Client: The target is a TfoX C-terminal domain-containing protein from Sphaerotilaceae, possibly just one domain: MHSDVVSAGWQGLGPRSREQLAAIGIDTPDRLRSCDAFDAYARIKARWPGASRNLVYALLGAQEGRDWRDIARERRTEVLLRLDAMGLAPR

The starting binder is a nanobody: QVQLQESGGGLVQPGGSLRLSCAASGSISSDDSIGWYRQAPGKQREPVAISVPGGRLLYAEPVKGRFTISRDNAQNKVYLQMNSLKPEDTAVYYCWLWSRAELRQSWGQGTQVTVSS

This is the structural model for those sequences.
Amino acid sequence: MHSDVVSAGWQGLGPRSREQLAAIGIDTPDRLRSCDAFDAYARIKARWPGASRNLVYALLGAQEGRDWRDIARERRTEVLLRLDAMGLAPR
Amino acid sequence: QVQLQESGGGLVQPGGSLRLSCAASGSISSDDSIGWYRQAPGKQREPVAISVPGGRLLYAEPVKGRFTISRDNAQNKVYLQMNSLKPEDTAVYYCWLWSRAELRQSWGQGTQVTVSS
């Protein structure tokens, strides 16, 4: 119960992802909820080029309180178009 | 940071046309992406038409063949010509710019487009 409250807002984001987010200034649930997931991903990808597109889905999932696999299924076309437009699409 | 201002929205009948303009406060680089998103009430903001570096144009499937994006880098403007408008095109339309060099998005304040009898 209390542990669920402590981890609220970070659903689907593991310790490595939280460390990367903190490095770009997203270190509280309020900051995570209010940030743009694509801006955050772009900044993380610039510092860690191996960052996976799944991080975008995980960020959106955490912001909405949803499983990232559901996000990936429902919003794939939207996410891929935005990443393409940002020059961040996988080859 | 570049400021973006949209204009050209309004009320139009189904089948009609509108031309949106977006003015940028600073230079638009050939390495930048610039274009249009829209958001209808209760829906997520979605891409409409985007001009990316290298002359490539991205269109969302529902607007292909009806909408045309163009850019005038000399005047720091981007346009969206919207033809054969449908009620489902009703939304606030936002100009969007991605600066590759700065890793930064810029958004306009939006212009309302309403397609209704």

Where do they meet?

Consultant: On a mostly helical patch of the target, including acidic Asp36, Asp39 and Asp84, basic Arg43 and Arg82, and nonpolar Ala42, Leu81, Ala85 and Met86. Numbering is sequential along each chain, with no antibody scheme. All structures and binding effects here are computed, not measured.

Client: The first trial is I50W, in CDR2. Does it weaken the interaction?

Consultant: Yes, the predicted interaction is far weaker. The binder's Ile50 rests against the target's Ala85, and with tryptophan no reliable pose emerges. The large ring probably crowds that spot.

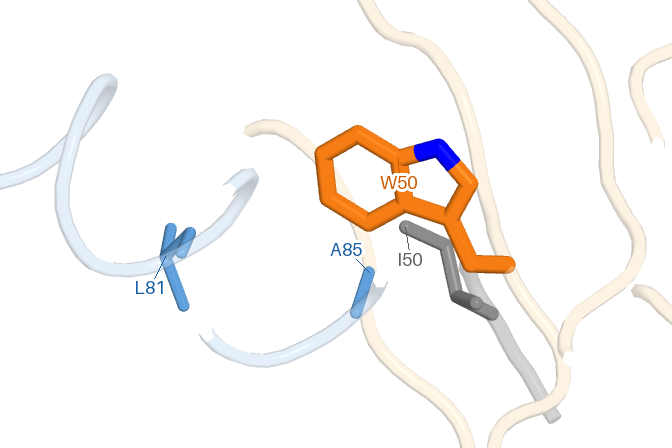
I50W near target Leu81 and Ala85, with the old side chain gray, the new one orange and target residues blue. These views use one predicted model apiece and draw its polar contacts as dashes; the text follows the consensus of the predictions, so the two can differ.

Client: Tell me plainly whether Q105E, in CDR3, helps or harms binding.

Consultant: It harms predicted binding badly. The binder's Gln105 hydrogen-bonds to the target's Asp36, Asp39 and Arg82, while the variant has no dependable placement. Glutamate loses the amide's hydrogen-bond donor and would bring negative charge beside two aspartates.

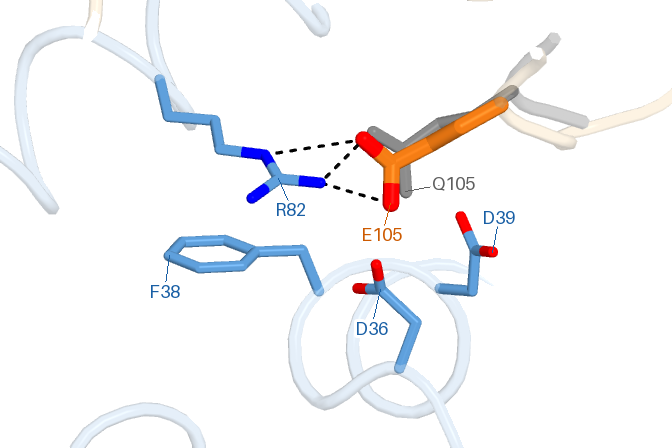
Q105E with target Asp36, Phe38, Asp39 and Arg82.

Client: Rank R56K, in CDR2, against the parent sequence, our best so far.

Consultant: The variant is predicted to be stronger and becomes the parent sequence. Lysine keeps arginine's salt bridge to the target's Asp84. The binder's Pro47 and Leu58 gain packing on target Arg82 and Leu81 respectively, while other contacts with target Arg75 and Arg82 drop away. That exchange doesn't clearly explain the gain.

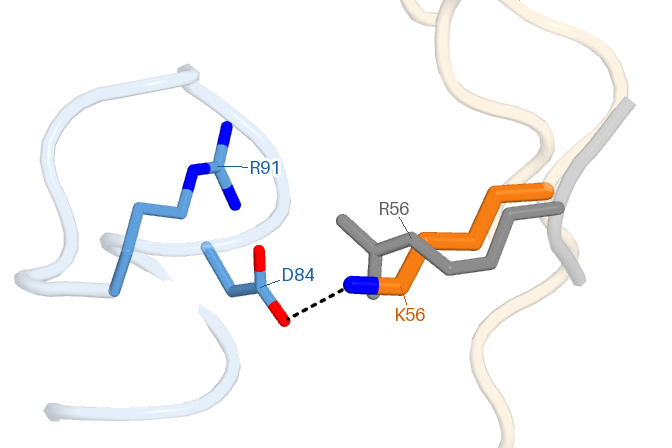
R56K with target Asp84 and Arg91.

Client: Does S33R, in CDR1, weaken the interaction?

Consultant: Yes, greatly, in the prediction. The binder's Ser33 hydrogen-bonds to the backbone of target Ala85. With the longer, charged arginine, this sequence finds no convincing pose, and the contacts don't reveal why.

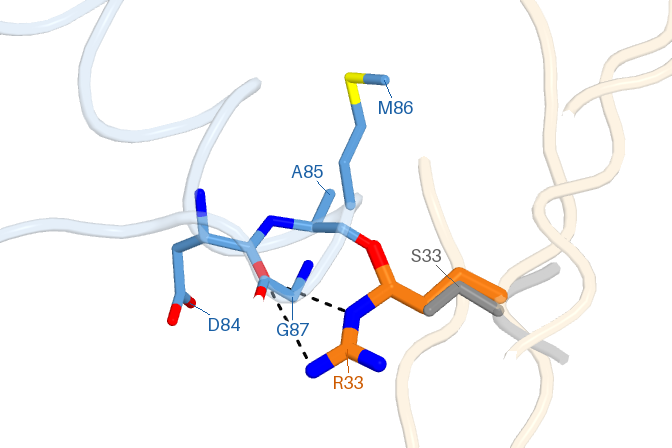
S33R with target Asp84, Ala85, Met86 and Gly87.

Client: Does R100K, in CDR3, help or harm?

Consultant: It does great harm to modelled binding. The complex becomes uncertain, although the binder's Arg100 has no lasting target contact and lysine preserves the charge. The contacts offer no explanation.

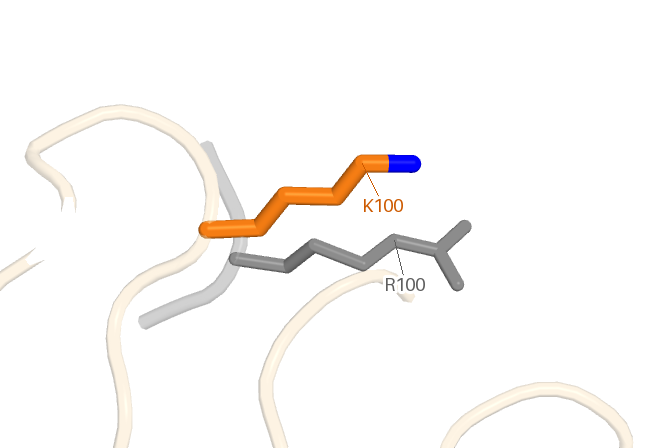
R100K, with no target residue close enough to draw.

Client: Which binds more strongly, S99D in CDR3 or the parent sequence?

Consultant: The variant, by prediction, so it is carried forward along with R56K. Neither serine nor aspartate steadily touches the target, so any benefit from the added negative charge is presumably indirect.

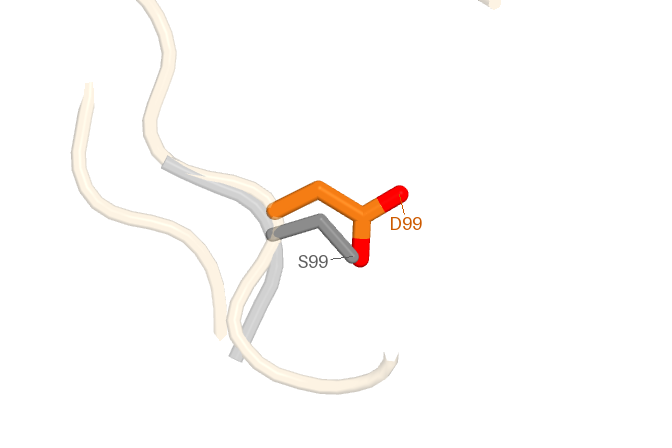
S99D, with no target residue near enough to show.

Client: Does L58G, in CDR2, weaken the interaction?

Consultant: Yes, the computed loss is large. The binder's Leu58 lies against target Leu81, Asp84 and Ala85, whereas glycine only grazes Leu81. Other contacts shift too, but removing the side chain likely costs useful nonpolar packing.

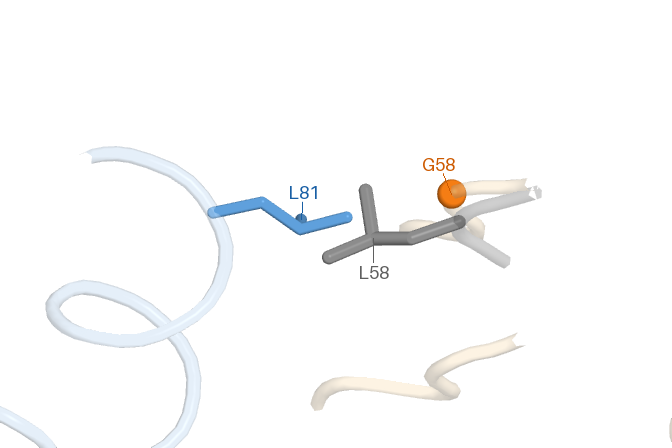
L58G by target Leu81, with the old binder laid onto the new pose.

Client: Do I50P, L58A and Y59F, together in CDR2, help or harm?

Consultant: They harm predicted binding severely, leaving no trustworthy pose. In the parent sequence, Ile50 and Leu58 cover the target's Ala85, and Tyr59 brushes its Leu81. Proline may distort the strand and alanine offers less surface, but no single substitution can be blamed.

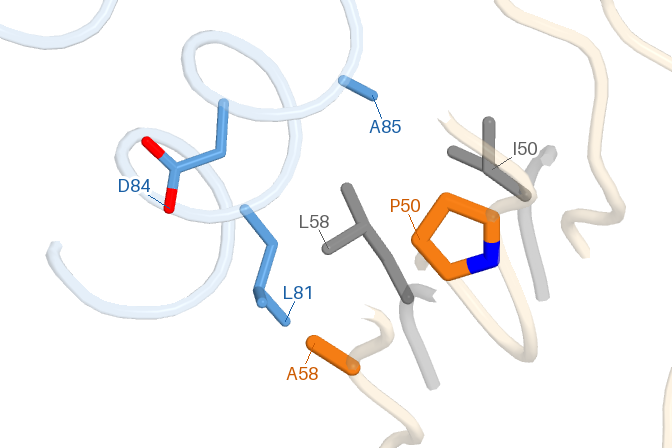
L58A and I50P with target Leu81, Asp84 and Ala85.

Client: How does W98I, in CDR3, rank against the parent sequence?

Consultant: The parent sequence is predicted to bind far more strongly. Its Trp98 packs against target Ala42 and Met86 and hydrogen-bonds to the Met86 backbone. Isoleucine has neither the broad ring nor its NH donor, which may be why the variant has no settled position.

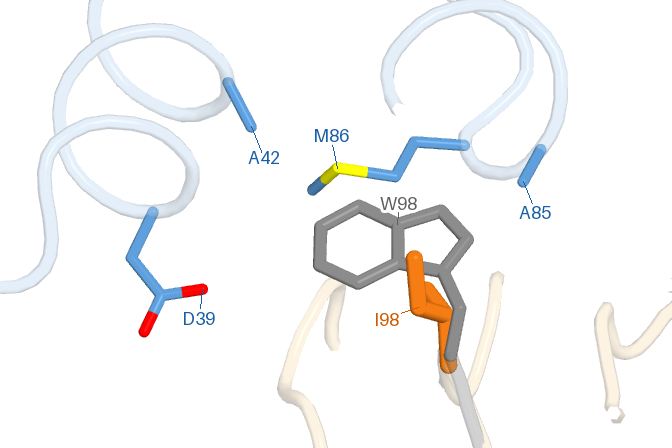
W98I laid onto the earlier design's pose, with target Asp39, Ala42, Ala85 and Met86.

Client: Does combining S33R, V52K and R100K, one in each CDR, weaken the interaction?

Consultant: No, the predicted interaction tightens greatly, and this becomes the parent sequence. The binder's Arg33 hydrogen-bonds to the backbone of target Asp84 as well as Ala85, and packs against Met86. Lys52 gives up valine's contact with target Ala85, and Lys100 loses arginine's faint touch on target Gly87. The binder's Lys56 salt bridge and Leu58 packing on target Leu81 and Asp84 also go, while its Gln105 gains a backbone hydrogen bond with target Asp39.

S33R and R100K each score as large predicted losses alone in an earlier parent, so context evidently matters. V52K has no trial of its own, and the credit belongs to the combination.

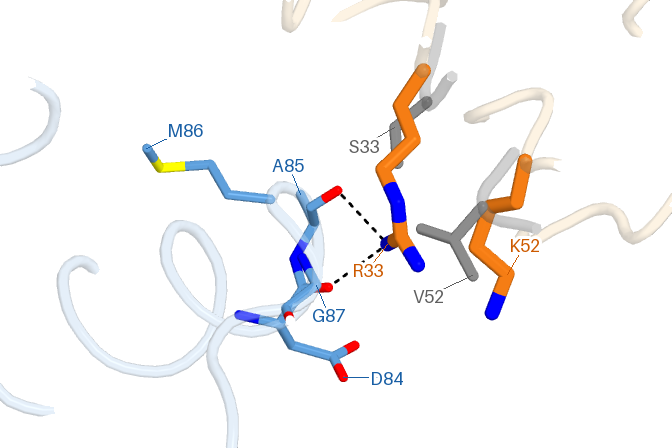
S33R and V52K with target Asp84, Ala85, Met86 and Gly87.

Client: Plainly, do R33T, I50L and L103S, across the three CDRs, help or harm?

Consultant: They harm modelled binding considerably. The binder's Thr33 keeps only the hydrogen bond to target Ala85's backbone, and Leu50 scarcely reaches that residue. Ser103 loses leucine's packing and backbone hydrogen bond with target Arg43. A new salt bridge from binder Lys52 to target Asp84 apparently cannot compensate, though the three effects can't be separated.

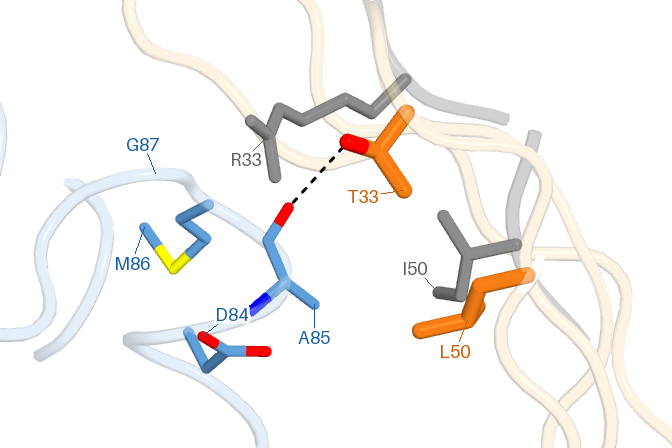
R33T and I50L with target Asp84, Ala85, Met86 and Gly87.

Client: Rank W96Y, in CDR3, against the parent sequence.

Consultant: The parent sequence is stronger in the prediction. Its Trp96 covers target Ala85 and Met86, whereas tyrosine leans on target Arg82 instead. The binder's Arg33 also loses its hydrogen bond to target Ala85. The smaller ring seems to cover this nonpolar patch less well.

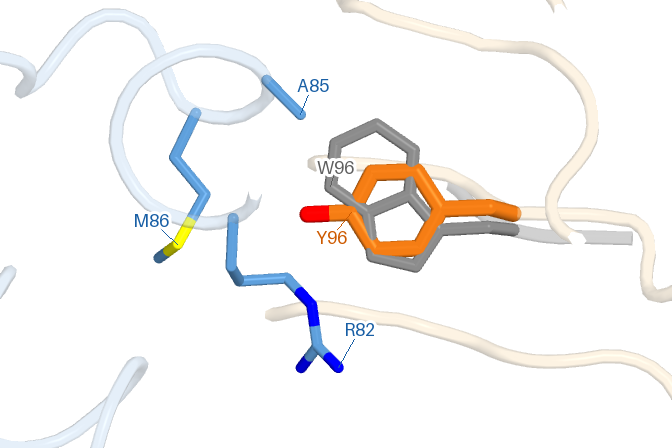
W96Y with target Arg82, Ala85 and Met86.

Client: Do W96M, R104M and Q105L, all in CDR3, weaken the interaction?

Consultant: Yes, sharply, with no credible pose predicted. Replacing the binder's Arg104 removes a positive charge near target Arg43, which might be favorable. But the variant also gives up Trp96's ring and Gln105's hydrogen-bonding amide, and the substitutions' individual effects are unresolved here.

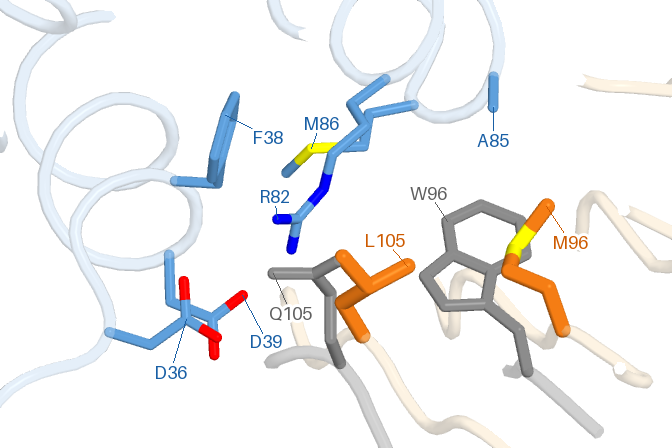
Q105L and W96M with target Asp36, Phe38, Asp39, Arg82, Ala85 and Met86.

Client: Does Q105L alone help or harm?

Consultant: It harms predicted binding heavily. In this parent, Gln105 hydrogen-bonds to target Asp36, Asp39 and Arg82, while leucine merely skims Asp39. The binder's Tyr37 and Leu103 also lose hydrogen bonds, despite new contacts elsewhere. Together with Q105E, this suggests the position needs a neutral, polar side chain.

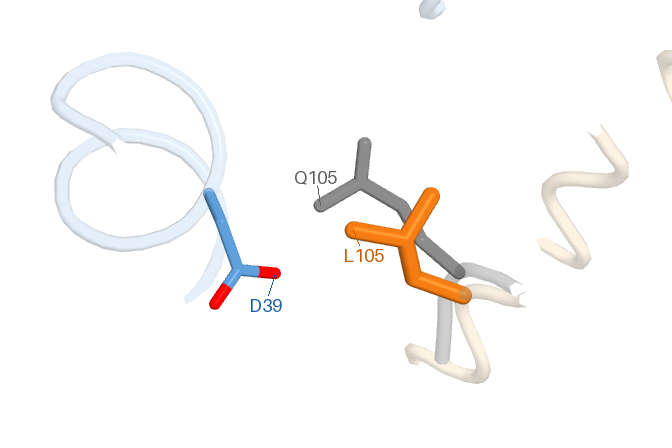
Q105L by target Asp39, with the old binder laid onto the new pose.

Client: Which is stronger, W96L or the parent sequence?

Consultant: The parent sequence, by a wide computed margin. The variant cannot be placed reliably. Leucine is hydrophobic, but probably too small to replace tryptophan over target Ala85 and Met86.

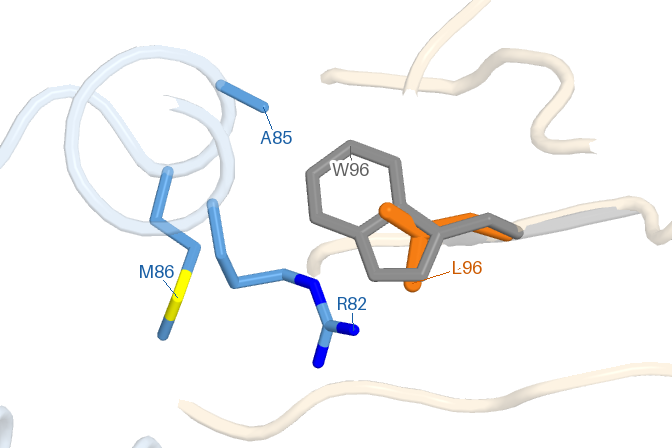
W96L laid onto the earlier design's pose, with target Arg82, Ala85 and Met86.

Client: Does W96M by itself weaken the interaction?

Consultant: Yes, the prediction is far weaker, again with an uncertain pose. Methionine's flexible chain seems a poor substitute for a rigid, flat ring against target Ala85 and Met86.

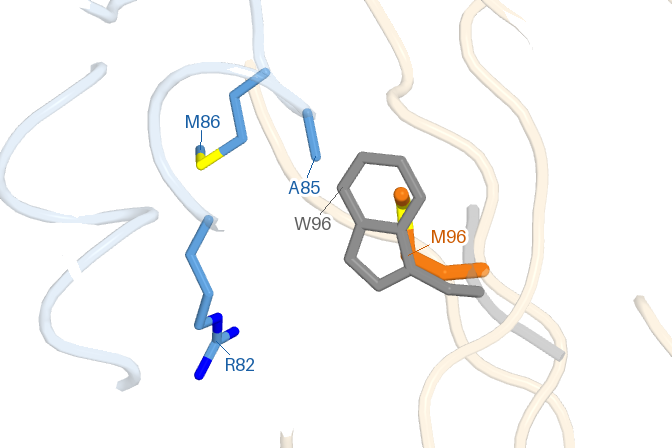
W96M with target Arg82, Ala85 and Met86.

Client: And does W96E help or harm?

Consultant: It harms predicted binding greatly, and no clear complex emerges. Glutamate might in principle pair with the target's nearby Arg82, but it removes the ring and would put charge against nonpolar Ala85 and Met86.

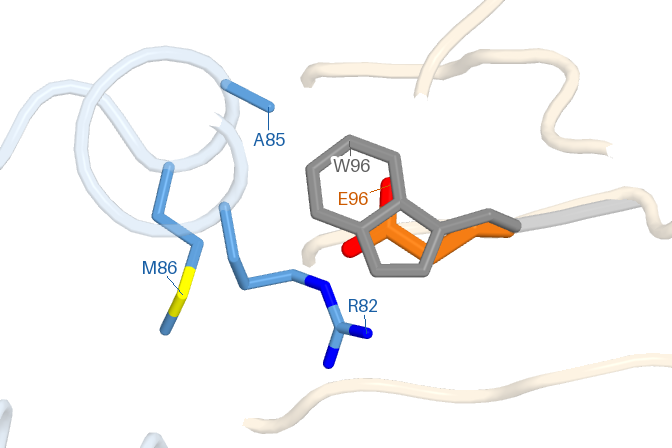
W96E laid onto the earlier design's pose, with target Arg82, Ala85 and Met86.

Client: Which design is best overall?

Consultant: The one carrying S33R, V52K, R56K, S99D and R100K. It is predicted to bind far better than the start, with a confidently modelled interface.

Its sequence is: QVQLQESGGGLVQPGGSLRLSCAASGSISSDDRIGWYRQAPGKQREPVAISKPGGKLLYAEPVKGRFTISRDNAQNKVYLQMNSLKPEDTAVYYCWLWDKAELRQSWGQGTQVTVSS

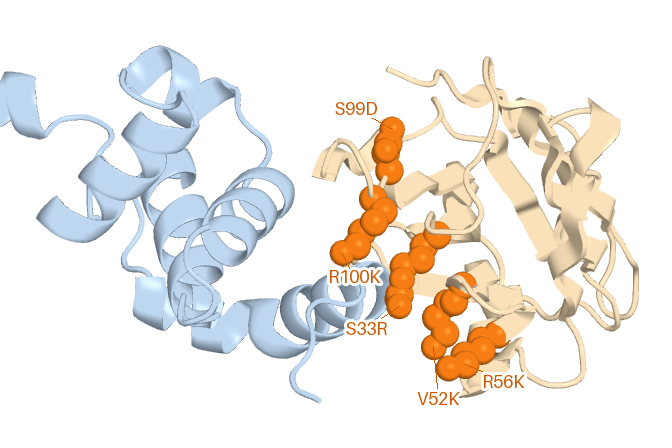
The final complex, with the target pale blue, the binder pale orange and side chains differing from the start as orange spheres.

Client: What does this target want from a binder?

Consultant: The predictions favor broad nonpolar cover of its Ala42, Ala85 and Met86, supplied by the binder's Trp96, Trp98 and Ile50. At binder position 96, tyrosine, the only other aromatic tried, loses least. They also favor a neutral amide at binder position 105, bonding to target Asp36, Asp39 and Arg82.

Around that core, the binder's framework Tyr37 and Trp107 lie against target Arg82, and its Leu103 meets target Arg43, though none is tested alone. Binder Arg33 reaches the target's backbone at Asp84 and Ala85, but is favored only in the combination with Lys52 and Lys100.

The predictions argue against shrinking either tryptophan, putting a bulky ring at binder position 50, stripping the side chain from 58, or making 105 acidic or nonpolar.